# Side-chain substitutions in a minibinder against a DUF385 domain-containing protein

The target is a DUF385 domain-containing protein from Actinomycetes.

Target sequence: MGTETKPAGRPAGRAQKLRVQGLVNAISRAALSTPGVAKGIGQNLILLYVYGRKSGKRYAIPIAYMAHDGKILIGTQFGWSRNLRTGDPIQVRYKGKLRSADVEVVTDPDRVAELYTVMCRKNHAFANFHAIGFDSSGEPDADAVRAAVEQGARAILLTPQVG

Starting binder sequence: SKKKKKRLIKLILELILKGLRRQQEELYERLEEKKRKAKRFIKGMDEEEVEEEEEEIDMEMEQELEMLFQFNLFFEEFLKKFAKR

Predicted complex (target, then binder):
Amino acid sequence: MGTETKPAGRPAGRAQKLRVQGLVNAISRAALSTPGVAKGIGQNLILLYVYGRKSGKRYAIPIAYMAHDGKILIGTQFGWSRNLRTGDPIQVRYKGKLRSADVEVVTDPDRVAELYTVMCRKNHAFANFHAIGFDSSGEPDADAVRAAVEQGARAILLTPQVG
Amino acid sequence: SKKKKKRLIKLILELILKGLRRQQEELYERLEEKKRKAKRFIKGMDEEEVEEEEEEIDMEMEQELEMLFQFNLFFEEFLKKFAKR
């Protein structure tokens, strides 16, 4: 209660929460925008330019990648990836250069699971954030990988075009 | 005092990571609330308007969620390297 006081309490409380979120977002954006920091830690980031299907608005999406079979492999649980289509190239900023990249959206669930297993082996933080643990042999837990695929985890292969 | 300073810095960084995970959870909740709000508004909208509204909510929030997810990966790797020093 305590309302005798706070005609402004609701606005002040909300404003304070919004300020805290804005500060955290600004720090996150600044850190990811610092070119030497991510490279110094060994994380490889690629920037994807993805368009809204209906709106046509362009979204710039930074995401970690890894090399796999001569291609760029990425995995995401988020729905922005539904706007990618196999055969429809996108613009990416890759190693500092703006490039067109061919897109393959992996649709076979067994293939997606195989690629997630590869990604989890190479990056344990990636596995942790996808809720994929490791079994007694040290391999990514097959049931957890299948659960992530069933919940909509996507795998995408990118090939920068020559040019 | 060098070890004491390192412990303090590590604690601060871990608190920042905890805050980022909480922010990620809050953003998920807001995304779901916006989706539910859009569905309740459907009575006055045709199917195409509903799809466009849902796309805008998804893309804006998921761009933010992806950025936070990547920052969490980055920060966790940073903490591992800091602890090894």
């Amino acid at each position: 209660m305590g309302t005798e006081t706070k005609p402004a309490g609701r606005p002040a409380g909300r404003a304070q929460k919004l300020r805290v979120q804005g500060l955290v977002n600004a720090i996150s954006r600044a850190a990811l925008s610092t070119p030497g920091v991510a490279k110094g830690i060994g994380q490889n980031l690629i920037l994807l330019y993805v368009y809204g299907r209906k709106s046509g608005k362009r979204y710039a999406i930074p995401i970690a990648y890894m090399a796999h079979d001569g291609k760029i492999l990425i995995g995401t649980q988020f729905g922005w990836s539904r706007n990618l289509r196999t055969g429809d190239p996108i613009q990416v900023r890759y190693k500092g250069k703006l490039r067109s990249a061919d897109v393959e959206v992996v649709t076979d669930p067994d293939r997606v699971a195989e690629l997630y297993t590869v990604m989890c082996r190479k990056n344990h933080a990636f596995a942790n954030f996808h809720a994929i643990g490791f079994d007694s042999s040290g391999e990514p837990d097959a049931d957890a990988v299948r659960a992530a695929v069933e919940q909509g985890a996507r795998a995408i292969l990118l090939t920068p075009q020559v040019g | 005092s060098k070890k004491k300073k390192k412990r303090l810095i590590k604690l601060i960084l871990e608190l920042i990571l905890k805050g980022l995970r909480r922010q990620q959870e809050e953003l998920y909740e807001r995304l779901e609330e916006k989706k539910r709000k859009a569905k309740r508004f459907i009575k006055g909208m045709d199917e195409e308007e509903v799809e466009e509204e849902e796309e805008e909510i998804d893309m804006e929030m998921e761009q933010e969620l992806e950025m936070l997810f990547q920052f969490n990966l980055f920060f966790e790797e940073f903490l591992k390297k800091f602890a090894k020093r």

All structures and effects on binding described here are computed predictions rather than measurements.

## Round 1: F78->N

Binder F78, on helix 2, rests against target I41. With F78->N, predicted binding is essentially unchanged, and the starting design remains the template, the best design so far. The asparagine finds no lasting partner, suggesting that this hydrophobic contact contributes little.

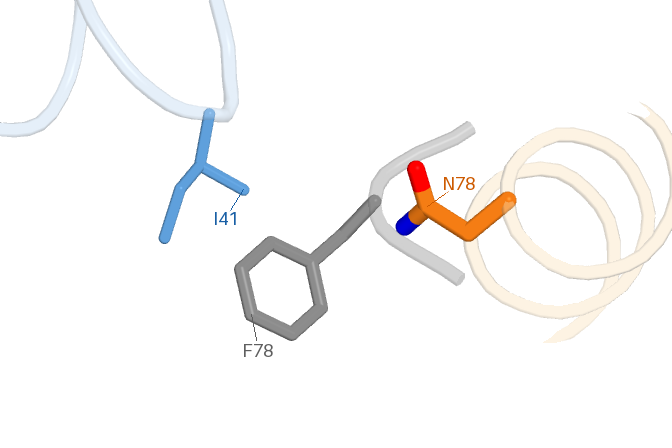
F78->N beside target I41, with the old side chain in gray, the new one in orange and the target in blue. These views use one predicted model apiece and draw its polar contacts as dashes; the description keeps to bonds found in a majority of the models.

## Round 2: E62->D

E62->D shortens a helix 2 residue that touches target F78 and G79 and hydrogen-bonds to the backbone of G79 and W80. The predicted effect is strongly positive, and this design becomes the template. Aspartate keeps both hydrogen bonds and lies against G79 and W80, while binder Q63 gains contact with target I61. Holding the carboxylate on a shorter, less flexible side chain probably seats the helix more snugly.

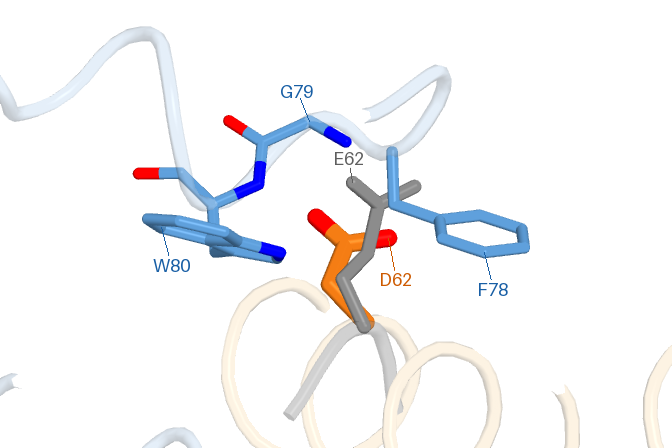
E62->D with target F78, G79 and W80.

## Round 3: D62->F and L73->R

D62->F removes the carboxylate bonded to the target's G79 and W80 backbone, and L73->R replaces a leucine touching target A125 and F129. The pair is predicted to bind far worse and is discarded. No reliable binding arrangement emerges. Phenylalanine cannot accept those hydrogen bonds, and arginine brings charge to a nonpolar patch, so either could be responsible.

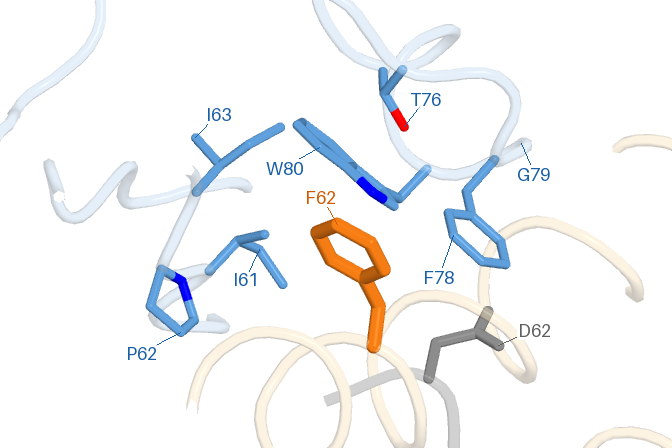
D62->F near target T76, F78, G79 and W80.

## Round 4: F69->A

Binder F69, on helix 2, sits among target F78, F129 and H130. F69->A is computed to be unfavorable, so the template stands. Alanine reaches only F129, and binder N72, L73 and E76 all lose touch with that residue. The large ring appears to fill an aromatic cluster and steady the neighboring contacts.

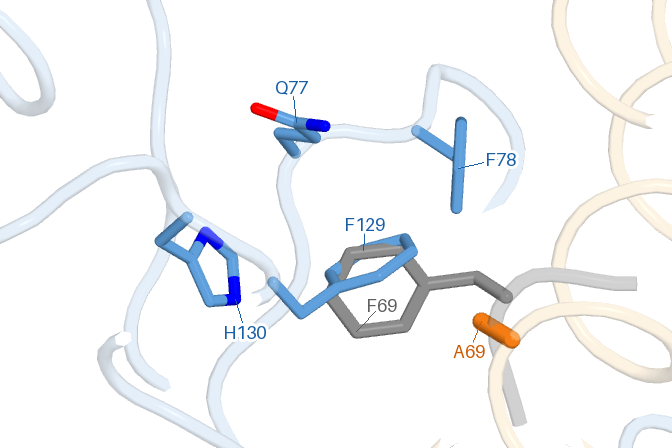
F69->A among target F78, F129 and H130.

## Round 5: F74->G

F74->G removes a helix 2 ring that lies against target V37 and I41. The variant is predicted to bind worse and is dropped. Glycine only grazes I41, and the binder shifts, rearranging its polar contacts around target R53 to S55. Lost packing or glycine's weak helix propensity may matter in this template.

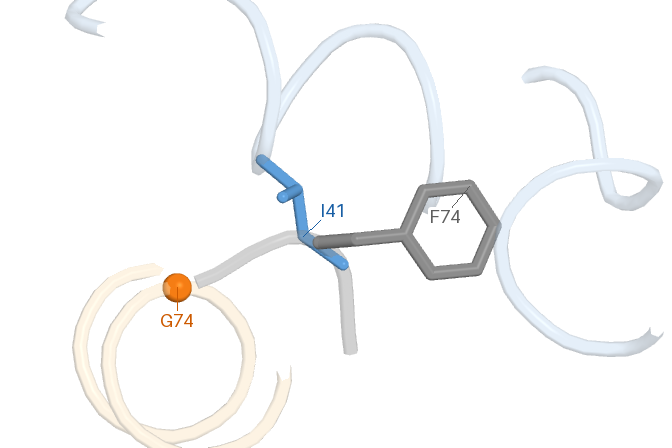
F74->G near target I41, with the old binder superposed on the new pose.

## Round 6: E76->A

Binder E76, on helix 2, touches target A125 and F129 and hydrogen-bonds to N128. The predicted effect of E76->A is positive, and the substitution enters the template. Alanine makes only marginal contact, but R21 on binder helix 1 now bonds to the backbone of target N128. Removing a charge from this largely nonpolar patch, and perhaps making room for R21, seems to outweigh the lost bond.

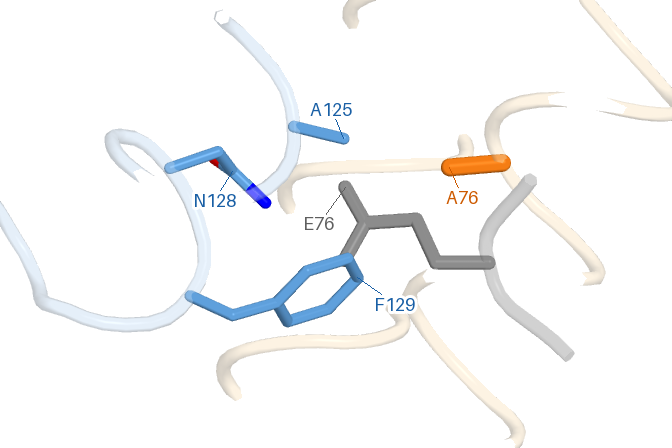
E76->A beside target A125, N128 and F129.

## Round 7: K2->V

K2->V alters the start of binder helix 1, where lysine has no persistent target contact. The computed effect is neutral, and the template is retained. Valine likewise stays clear of the target, which probably explains the indifference.

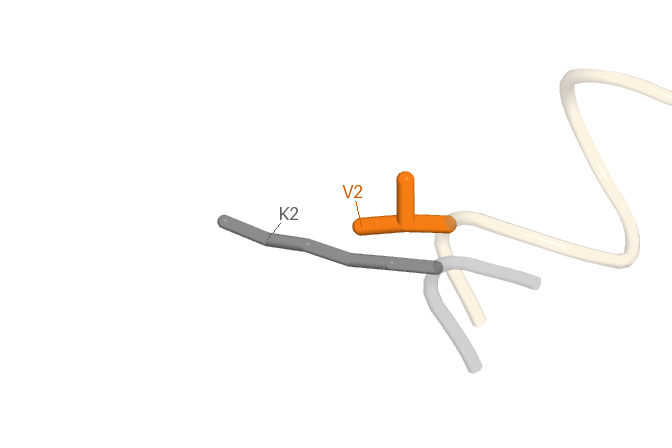
K2->V, with no target residue near enough to show.

## Round 8: E64->H and E66->L

On helix 2, E64->H replaces a residue touching target N25. E66->L replaces one that lies among target I61, I63, F78 and W80 and hydrogen-bonds to T76 and W80. Together they are computed to be highly unfavorable and are set aside. The model cannot place this binder with confidence. Leucine would suit the hydrophobic surroundings but cannot make the hydrogen bonds, a plausible cause that cannot be separated from the histidine's effect.

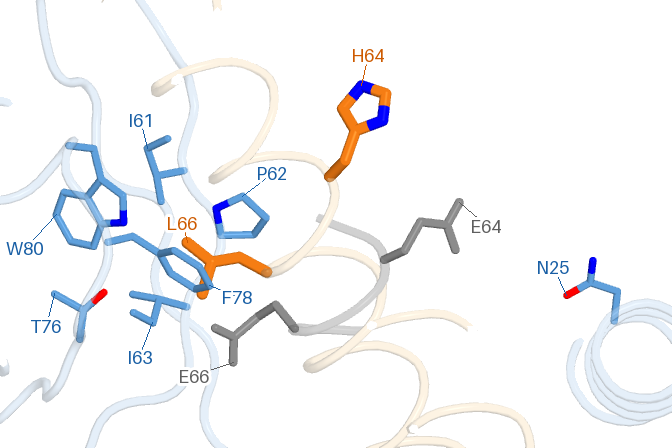
E66->L and E64->H with target N25, I61, I63, T76, F78 and W80.

## Round 9: E56->I, L65->M and F78->L

E56->I, L65->M and F78->L change helix 2 residues that touch target S55, F78 and I41, respectively. The combination is predicted to bind better and becomes the template. I56 now spans target S55 and K57, M65 preserves the contact with target F78, and L78 has no regular partner. Isoleucine may pack usefully along the lysine's aliphatic stem, although no single substitution can be credited.

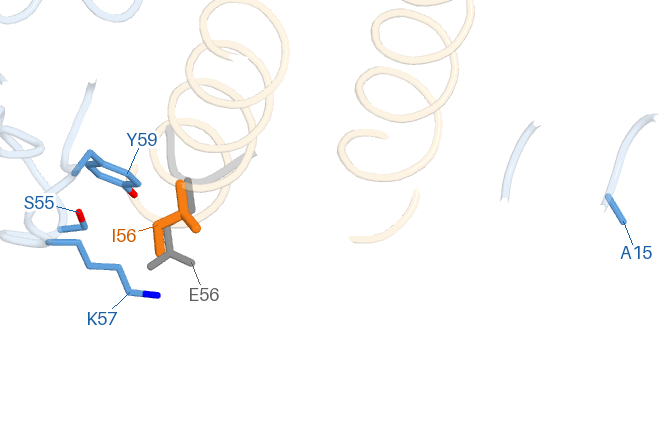
E56->I near target S55, K57 and Y59.

## Round 10: E60->D, N72->Y and R85->A

E60->D shortens a helix 2 residue that brushes target K57 and Y59, N72->Y enlarges one touching target F129, and R85->A alters the binder's unengaged C-terminus. The predicted effect is strongly negative, and none is kept. Yet D60 forms a salt bridge with K57 and a hydrogen bond to Y59, while Y72 adds contact with A125 and a bond to N128. The binder also shifts, pulling I56 off target K57 and L73 off target F129, but the contacts do not readily explain so large a loss.

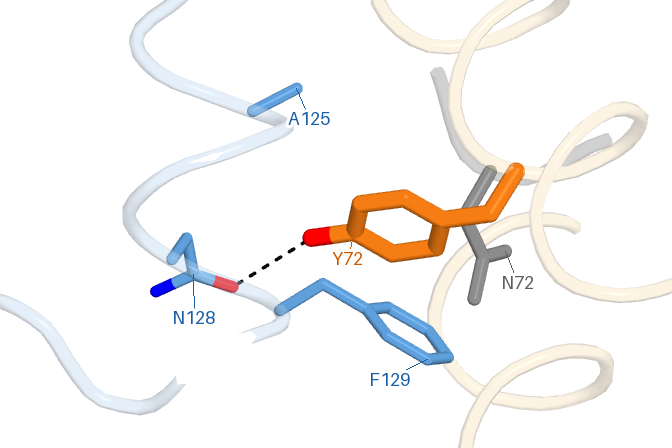
N72->Y beside target A125, N128 and F129.

## Round 11: K2->V

K2->V is applied to the current template, where this lysine still lies away from the target. Again, predicted binding hardly changes, and the substitution is not adopted. Valine makes no contact, and the hydrogen bond lost between binder E64 and target N25 appears dispensable.

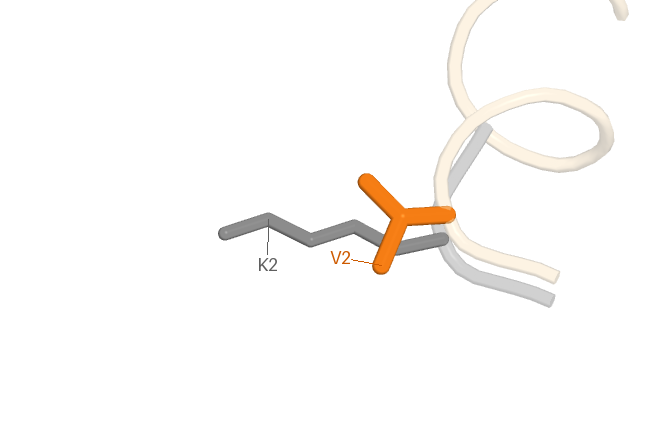
K2->V with the old binder superposed on the new pose and no target residue in range.

## Round 12: F69->A, N72->Y and L73->I

F69->A, N72->Y and L73->I alter helix 2 neighbors that all touch target F129. Binder F69 also contacts target F78, F126 and H130, and L73 contacts A125 and F126. This variant is predicted to bind worse, leaving the template in place. In a shifted pose, I73 keeps the leucine's partners and Y72 bonds to target N128, but A69 retains only F129. Given round 4, the missing ring is the likeliest cause.

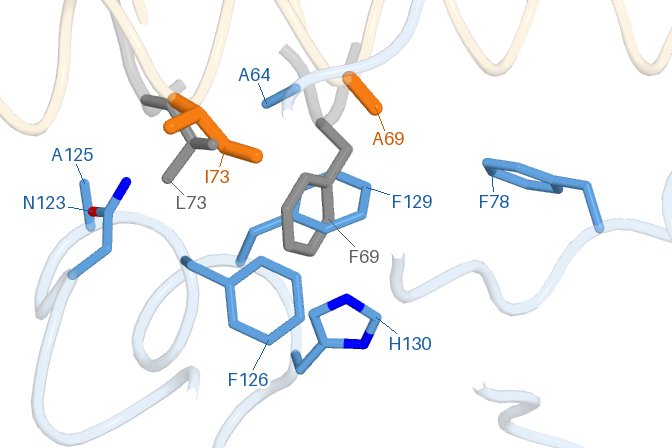
L73->I and F69->A among target F78, A125, F126, F129 and H130.

## Round 13: L27->I and E55->D

L27->I changes a helix 1 residue touching target Q21. E55->D shortens a helix 2 residue that lies along the target's G52 to S55 turn, hydrogen-bonding to the backbone of R53, K54 and S55 and to the S55 side chain. The pair is computed to be favorable and is carried into the template. I27 still touches Q21, and D55 keeps all those bonds. As at position 62, a shorter carboxylate may fit more closely, though its contribution is not isolated.

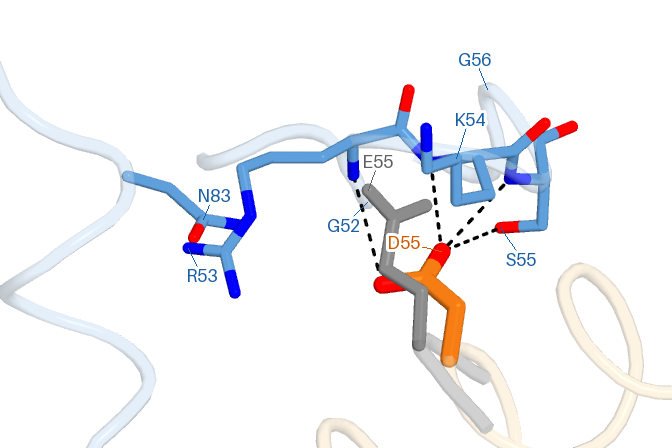
E55->D at the target turn containing G52, R53, K54 and S55.

## Round 14: F74->G

F74->G removes a ring that now touches target I41 and Q43. Predicted binding stays about level, and the template keeps phenylalanine. Glycine loses both contacts, and the binder shifts. The contacts do not explain the difference from round 5, but the ring's value evidently depends on the rest of the design.

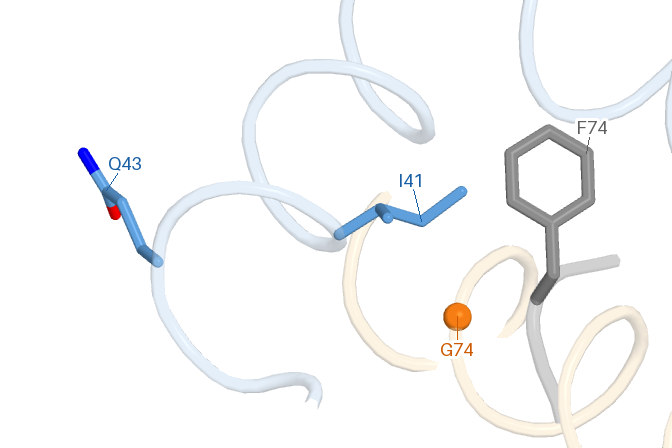
F74->G near target I41 and Q43.

## Round 15: K5->M and F69->A

K5->M changes a helix 1 residue without a lasting target contact, while F69->A removes the ring lying against target F126, F129 and H130. The predicted effect is strongly negative, and both are rejected. M5 remains unengaged, and A69 reaches only F129. The binder shifts, and its L17, L20 and R21 lose contacts with target N128 and F129. The ring may therefore help position both helices, although a contribution from K5->M cannot be excluded.

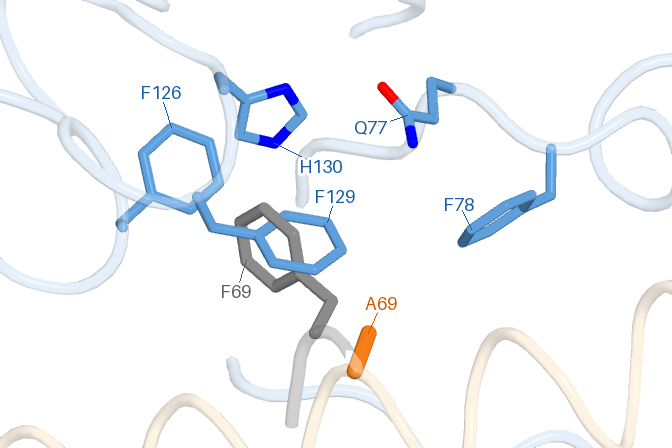
F69->A among target F126, F129 and H130.

## The resulting design and the target's preferences

The best design comes from round 13 and carries L27->I, E55->D, E56->I, E62->D, L65->M, E76->A and F78->L. It is predicted to bind far better than the starting design, through a confidently modelled interface.

Final binder sequence: SKKKKKRLIKLILELILKGLRRQQEEIYERLEEKKRKAKRFIKGMDEEEVEEEEDIIDMEMDQEMEMLFQFNLFFAELLKKFAKR

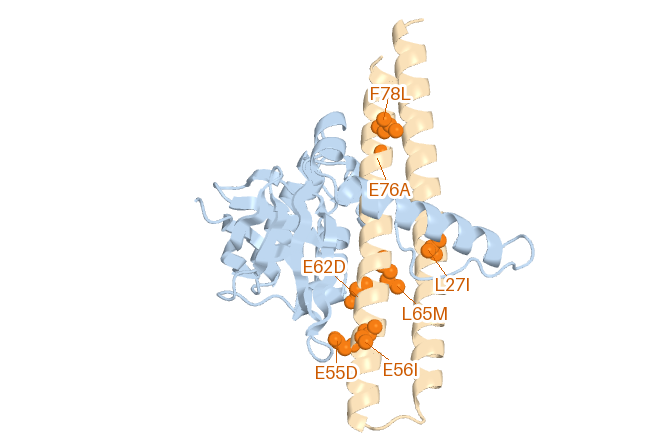
The final complex, with the target in pale blue, the binder in pale orange and the substituted side chains as orange spheres.

The predictions favor carboxylates on helix 2 that accept hydrogen bonds from the target. Aspartate at binder position 62, facing the G79 and W80 backbone, has the clearest support. Aspartate at 55 against the R53 to S55 turn, and glutamate at 66 against T76 and W80, are supported only by combined substitutions.

Around target F129, the predictions favor nonpolar packing: a large ring at binder position 69, leucine at 73 and a small uncharged residue at 76, with R21 bonding to the target's N128 backbone. Binder positions 2 and 78 appear tolerant, while the ring at 74 matters only in some templates.

The models argue against truncating binder F69, and more tentatively against hydrophobic replacements at 62 or 66, arginine at 73 and tyrosine at 72, none of which is tested alone. Extra contacts do not ensure better predicted binding, and this target appears to reward well-seated polar anchors beside a filled aromatic cluster.